Scientist: The target is a bacterial HTH-like domain-containing protein, with this sequence: MTENELGKILREMYDNAPAGDKVANVHLFGVKYASILLENDINLKEIINASGLKPSYVTEISNGIKLSKYVILKC

The starting design is a 71-residue minibinder: SEAARRLEEALRTDPEAREFLEKAPGSVQVLKIIAVAQESKEAGLAAAEEFFAGDPNYEKRVASFKKFFLS

Modelled complex:
């Protein structure tokens, strides 16, 4: 998967989140795609750029990746 | 579930994990539901429905969970 494809998915997850839960869905994106992001050395800034979200959301994707290690079946 | 147990264990041993729990408790709860869903899609859906019960955005939250984690 490319950064552009991942950015579209991130934007969809973000837009589907209720206003009080936008950050939570960015974390869940990082959880869902953690293996792809780590195995392929994907540029998180490019994902954010493709998604149209604020650059500060790069940190929230990274936090989601960190949380993914506690879900054994995904890692 | 094992993922819920591992999160509890991480809390006891990993300050980074505790920081995430304090900053993003909703994300941690959904992580537990995802762990349940990995064992059974039906159990995961039931857990999501229970967790989101009474939420004014219930349908949207359940639909999003199903789309991204149960499909």

Where do they meet?

Colleague: On a mostly helical surface. Binder helices 1 and 2 gather around target Tyr70, Lys66 and Leu67. Helix 3 lies against target His27, Leu28, Val31 and Val71, while helix 5 reaches target Glu12, Met13, Lys32 and the loop holding Pro18 and Asp21. All structures and changes in binding here come from a computer model's assessment of predicted interfaces, not from measurement.

Scientist: What does the first step, Phe69 to Leu in binder helix 5, do?

Colleague: It is predicted to be harmless, with no advantage. The ring rests on target Leu28 and Lys32, whereas leucine finds no lasting partner. Binder Phe68 picks up target Leu28, which may compensate. The parent sequence, meaning the best design so far, stays unchanged.

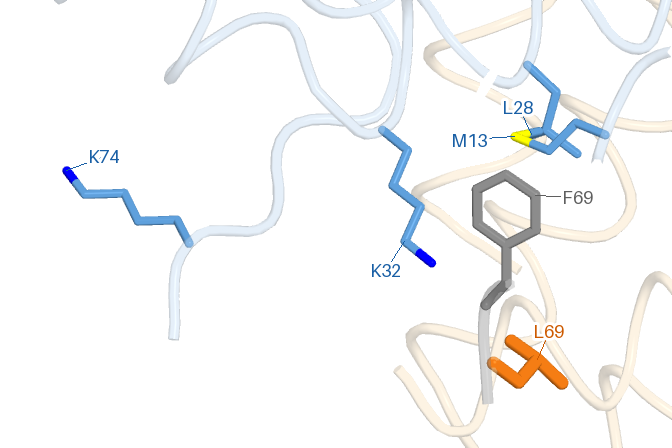
Phe69 to Leu, with the old side chain gray, the new one orange, and target Met13, Leu28, Lys32 and Lys74 blue. Throughout, dashed lines are the polar contacts of just the one model drawn; the text counts only contacts that most of the models share.

Scientist: And Arg6 to Leu, in helix 1?

Colleague: It scores level with the parent sequence and is not kept. Arginine has no stable contact, and leucine only grazes target Leu73, so neither appears to offer much to the interface.

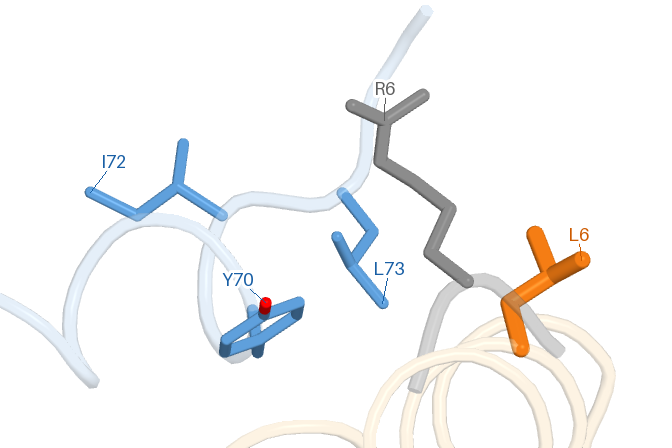
Arg6 to Leu, near target Tyr70, Ile72 and Leu73.

Scientist: What about Phe20 to Trp, in helix 2?

Colleague: The predicted effect is neutral, so phenylalanine stays. It lies against target Asn63, Lys66 and Leu67, and tryptophan keeps all but Lys66. This patch seems to accept either aromatic ring.

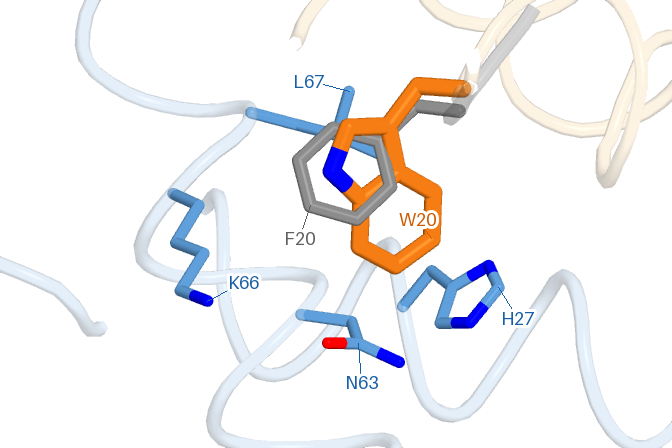
Phe20 to Trp, with target His27, Asn63, Lys66 and Leu67.

Scientist: The next step pairs Ala24 to Gly, in a binder loop, with Leu31 to Arg, in helix 3. How does it fare?

Colleague: Predicted affinity decreases sharply, and both edits are dropped. Binder Ala24 only brushes target His27, but Leu31 nestles among target Val31, Leu67 and Val71. The variant cannot be placed reliably. Putting a charge in that hydrophobic patch is a plausible cause, though the edits are not tested separately.

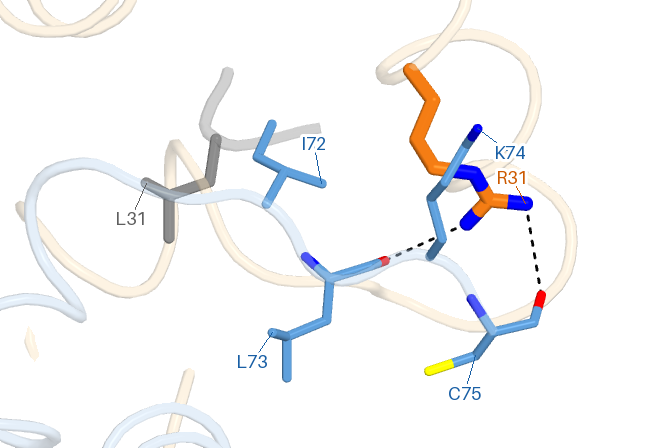
Leu31 to Arg, with the old binder overlaid on the new pose, near target Ile72, Leu73, Lys74 and Cys75.

Scientist: What happens with Ile34 to Asp, also in helix 3?

Colleague: It is predicted to be very harmful and is rejected. Isoleucine lightly touches target Leu28 and Val71, and with aspartate the binding arrangement becomes uncertain. A carboxylate may be costly to shield from water here, and aspartate also tends to weaken helices.

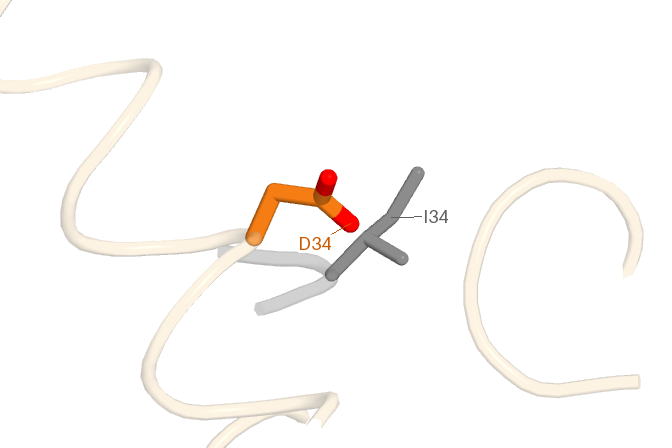
Ile34 to Asp, with the old binder overlaid on the new pose and no target residue close enough to draw.

Scientist: And Arg61 to Glu, in helix 5?

Colleague: That scores below the parent sequence, which keeps arginine. Arg61 leans on target Pro18 and forms a salt bridge with target Asp21. The glutamate variant has no trustworthy placement, so repulsion from that aspartate is only an inference.

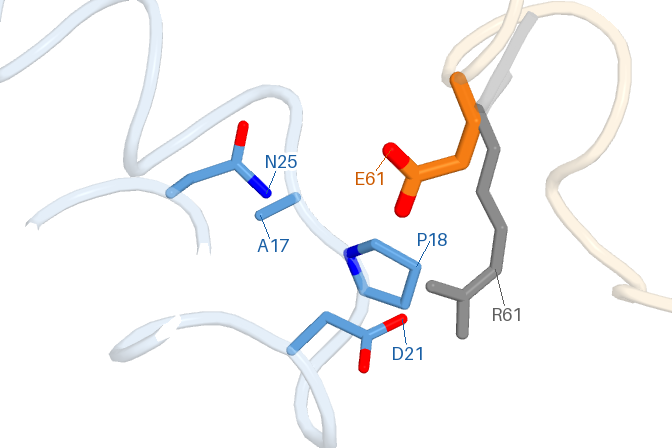
Arg61 to Glu, with target Ala17, Pro18, Asp21 and Asn25.

Scientist: How about Val30 to Met in helix 3, together with Ser71 to Gln at the binder's C-terminus?

Colleague: The predicted effect is positive, and both edits enter the parent sequence. Methionine sits on target Leu28, as valine does, while binder position 71 has no steady partner either way. Binder Ser27, Ile34 and Ser64 gain packing on target Ala24, Leu28 and Asn16 respectively, although Arg61 loses its salt bridge. The longer, flexible methionine may seat helix 3 better, but neither edit can be credited alone.

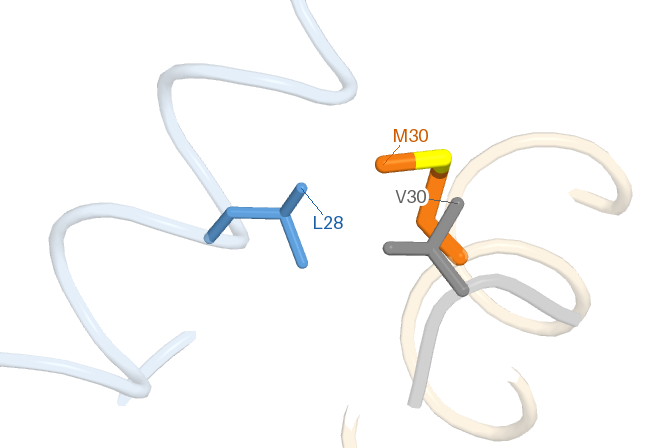
Val30 to Met, beside target Leu28.

Scientist: What does Phe68 to Trp do in helix 5?

Colleague: Predicted affinity is essentially unchanged, and the edit is left out. Both rings contact target Glu12 and Met13, and a backbone hydrogen bond to target Lys32 persists. Tryptophan trades packing on that lysine for target Ile9, suggesting room for a larger ring without a net benefit.

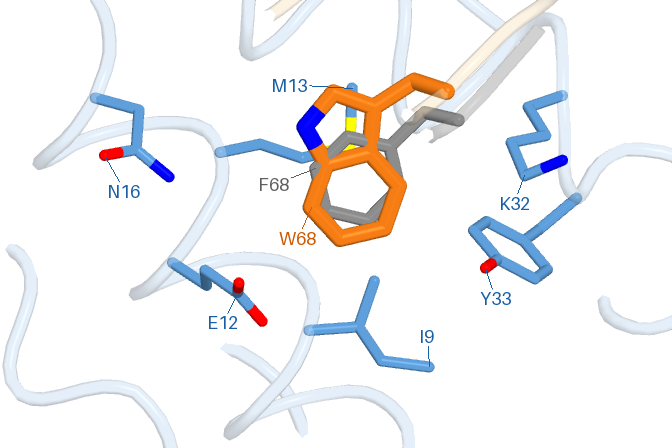
Phe68 to Trp, among target Ile9, Glu12, Met13, Asn16, Lys32 and Tyr33.

Scientist: And Arg6 to Leu, on the current parent sequence?

Colleague: Here it is predicted to be helpful and is carried forward. Neither side chain holds a steady target contact. Elsewhere, binder Leu21 gains target Leu67 and binder Phe68 gains target Ile9, while Ala17 leaves target Tyr70. The contacts give no direct explanation, and the earlier neutral result suggests that the surrounding sequence matters.

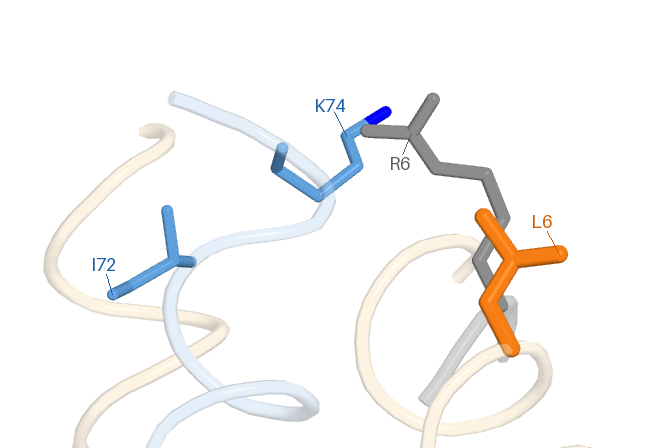
Arg6 to Leu, near target Ile72 and Lys74.

Scientist: What comes of Ala10 to Val, in helix 1?

Colleague: The predicted effect is negative, so alanine remains. Both residues touch target Tyr70, but with valine, binder Leu7, Leu11 and Asp14 lose their packing on that ring. The branched side chain may crowd its neighbours away.

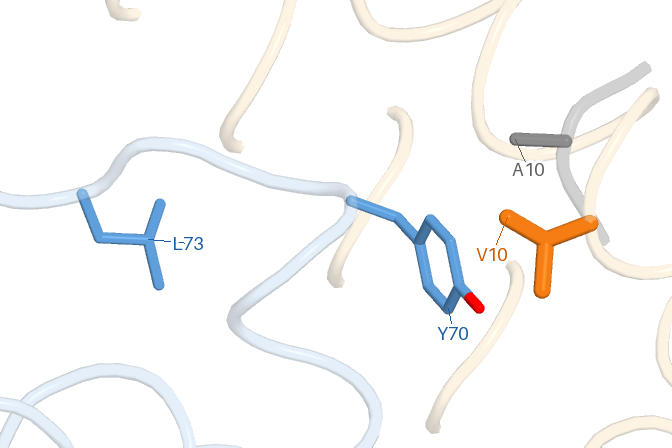
Ala10 to Val, with target Tyr70 and Leu73.

Scientist: And Ser27 to Phe, in helix 3?

Colleague: It scores far below the parent sequence and is discarded. Serine fits against target Ala24 and His27 and hydrogen-bonds to the histidine. Phenylalanine reaches target His27, Leu28, Val31 and Leu67, but that bond disappears, as does the packing of binder Leu7 and Leu11 on target Tyr70. Its bulk may wedge the surfaces apart, so extra local contact need not mean a better interface.

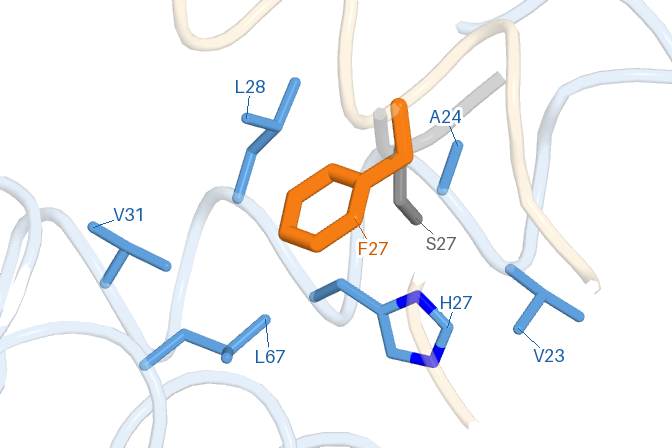
Ser27 to Phe, among target Val23, Ala24, His27, Leu28, Val31 and Leu67.

Scientist: What if Ala3 to Trp, in helix 1, comes with Phe68 to Val?

Colleague: Predicted affinity decreases, and neither edit is kept. Tryptophan reaches target Val71, Ile72 and Leu73, where alanine has no stable contact. Valine gives up the ring's contacts with target Ile9 and Glu12, and binder Leu7 and Leu11 come off target Tyr70. This step cannot apportion the loss between the edits.

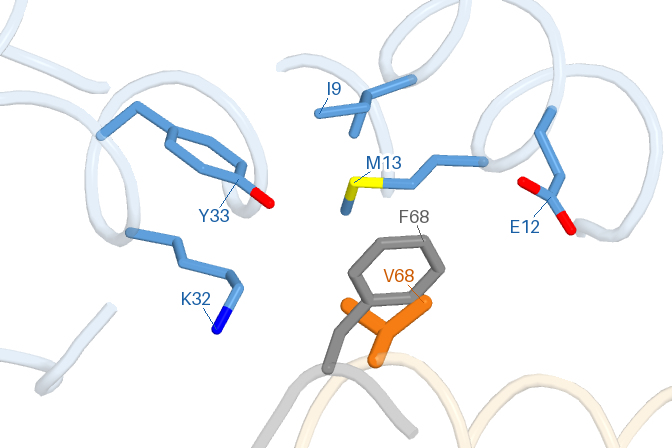
Phe68 to Val, with target Ile9, Glu12, Met13, Lys32 and Tyr33.

Scientist: How does Glu16 to Gln, in helix 2, turn out?

Colleague: It is predicted to be harmful, so glutamate stays. Glu16 forms a salt bridge with target Lys66, which glutamine merely skims. Since the side chains are similar in size, the missing negative charge is the likely reason.

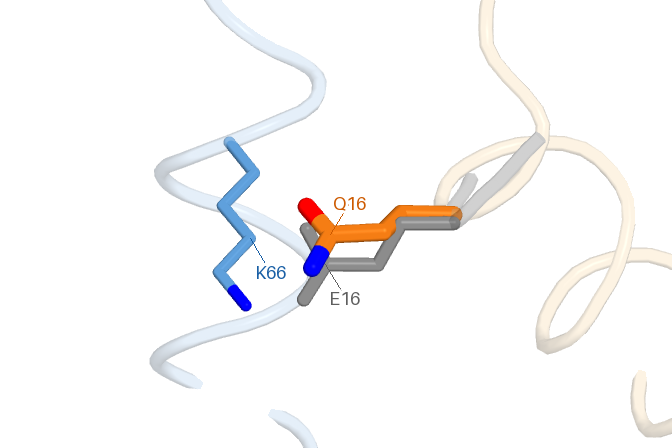
Glu16 to Gln, beside target Lys66.

Scientist: What about Ala3 to Tyr?

Colleague: It scores below the parent sequence and is set aside. Neither residue settles on the target, yet binder Leu7 and Leu11 lose target Tyr70, and Glu16 loses its packing on target Lys66. A large ring here may shift helix 1, which would fit the similar loss of leucine contacts in the tryptophan variant.

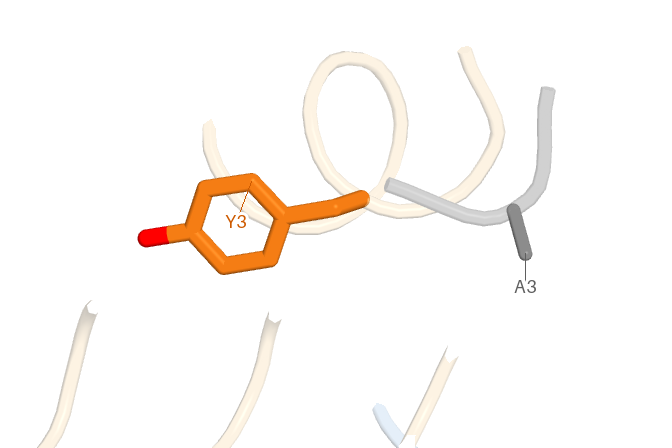
Ala3 to Tyr, with the old binder overlaid on the new pose and no target residue near enough to show.

Scientist: And Phe68 to Val by itself?

Colleague: The predicted effect is negative, and phenylalanine is retained. Valine preserves the packing and backbone hydrogen bond with target Lys32 but lets go of target Ile9, Glu12 and Met13. It appears too short to span that surface, as either aromatic residue can.

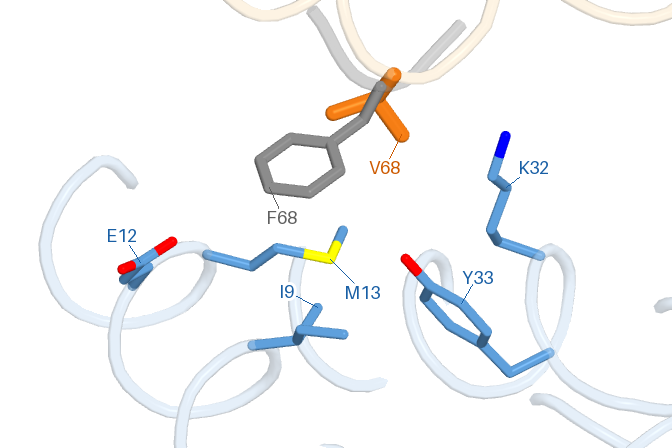
Phe68 to Val, shown against target Ile9, Glu12, Met13, Lys32 and Tyr33.

Scientist: What does Ala17 to Gly do in binder helix 2?

Colleague: Predicted affinity increases, and this becomes the parent sequence. Alanine hardly reaches target Leu67, whereas glycine makes a backbone hydrogen bond to target Tyr70. Binder Glu16 gains a salt bridge with target Lys69, and Gln38 a hydrogen bond to the backbone of target Lys74, though some packing goes, including binder Ala10 on the tyrosine. Glycine usually costs helix stability, but removing the methyl group may allow a closer approach.

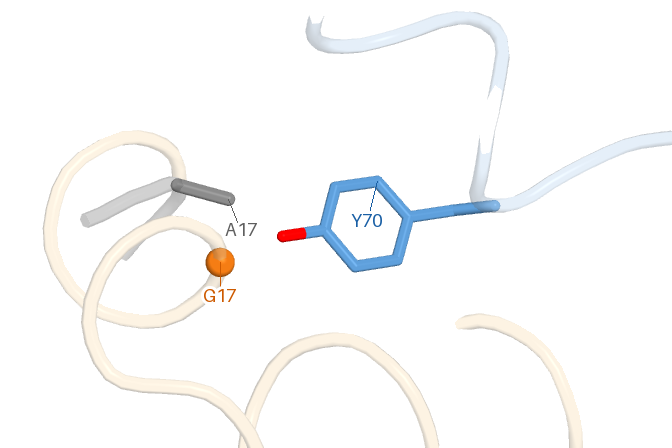
Ala17 to Gly, with the old binder overlaid on the new pose, beside target Tyr70.

Scientist: And Leu11 to Tyr, in helix 1?

Colleague: That is predicted to be strongly harmful and is not adopted. Leucine presses on target Tyr70, while the new tyrosine makes no lasting target contact. Binder Gln38 also loses its bond to target Lys74. The larger, rigid ring probably cannot fit where leucine does.

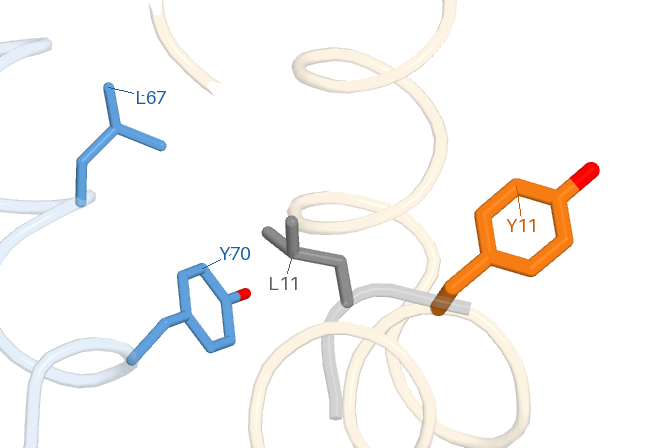
Leu11 to Tyr, with target Leu67 and Tyr70.

Scientist: How does Phe68 to Val fare with binder Gly17 in place?

Colleague: Predicted affinity decreases steeply, so the parent sequence stands. Valine holds target Met13 and Lys32 this time but again misses Ile9 and Glu12, and binder Lys60 loses its hydrogen bond to the backbone of target Asp15. Insufficient reach still fits, though the contacts do not explain the larger penalty.

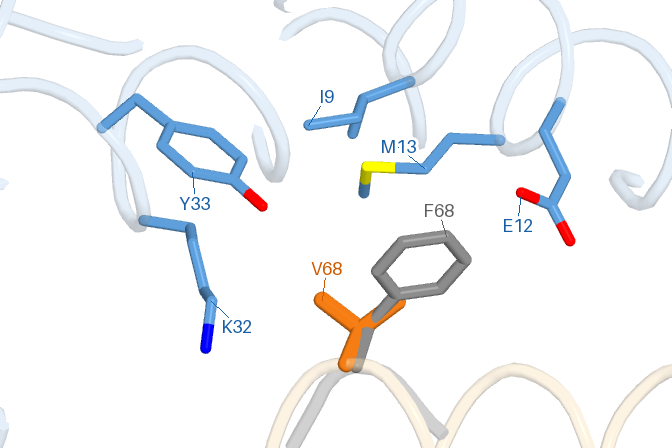
Phe68 to Val, near target Ile9, Glu12, Met13, Lys32 and Tyr33.

Scientist: Which design comes out best overall?

Colleague: The one carrying Arg6 to Leu, Ala17 to Gly, Val30 to Met and Ser71 to Gln. It scores far above the start, with a confidently predicted interface. Its sequence is: SEAARLLEEALRTDPEGREFLEKAPGSVQMLKIIAVAQESKEAGLAAAEEFFAGDPNYEKRVASFKKFFLQ

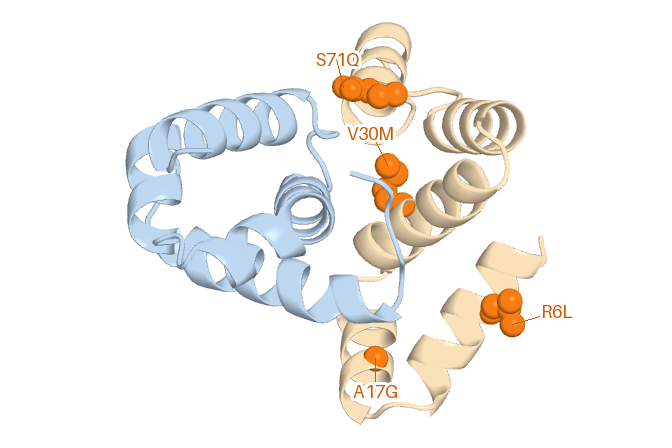
The whole final complex, with the target pale blue, the binder pale orange and the side chains that differ from the start as orange spheres.

Scientist: So what does this target want from a binder?

Colleague: The predictions favor a close fit around target Tyr70, with leucines at binder positions 7 and 11, a hydrogen bond from Asp14, and small residues at 10 and 17. Nearby, they favor an acidic residue at binder position 16, facing target Lys66 and Lys69, and accept phenylalanine or tryptophan at 20.

In helix 3, they favor small, polar Ser27 against target His27, with hydrophobic Met30, Leu31 and Ile34 covering target Leu28, Val31, Leu67 and Val71. In helix 5, they favor Arg61 beside the target's Pro18 loop and an aromatic residue at 68, while 69 tolerates leucine. Binder Leu6 seems to help indirectly and only in some settings, and Met30 and Gln71 are supported only as a pair.

The predictions argue against charges on the hydrophobic face of helix 3, glutamate at binder position 61, glutamine at 16, valine at 68, and added bulk at 3, 10, 11 or 27.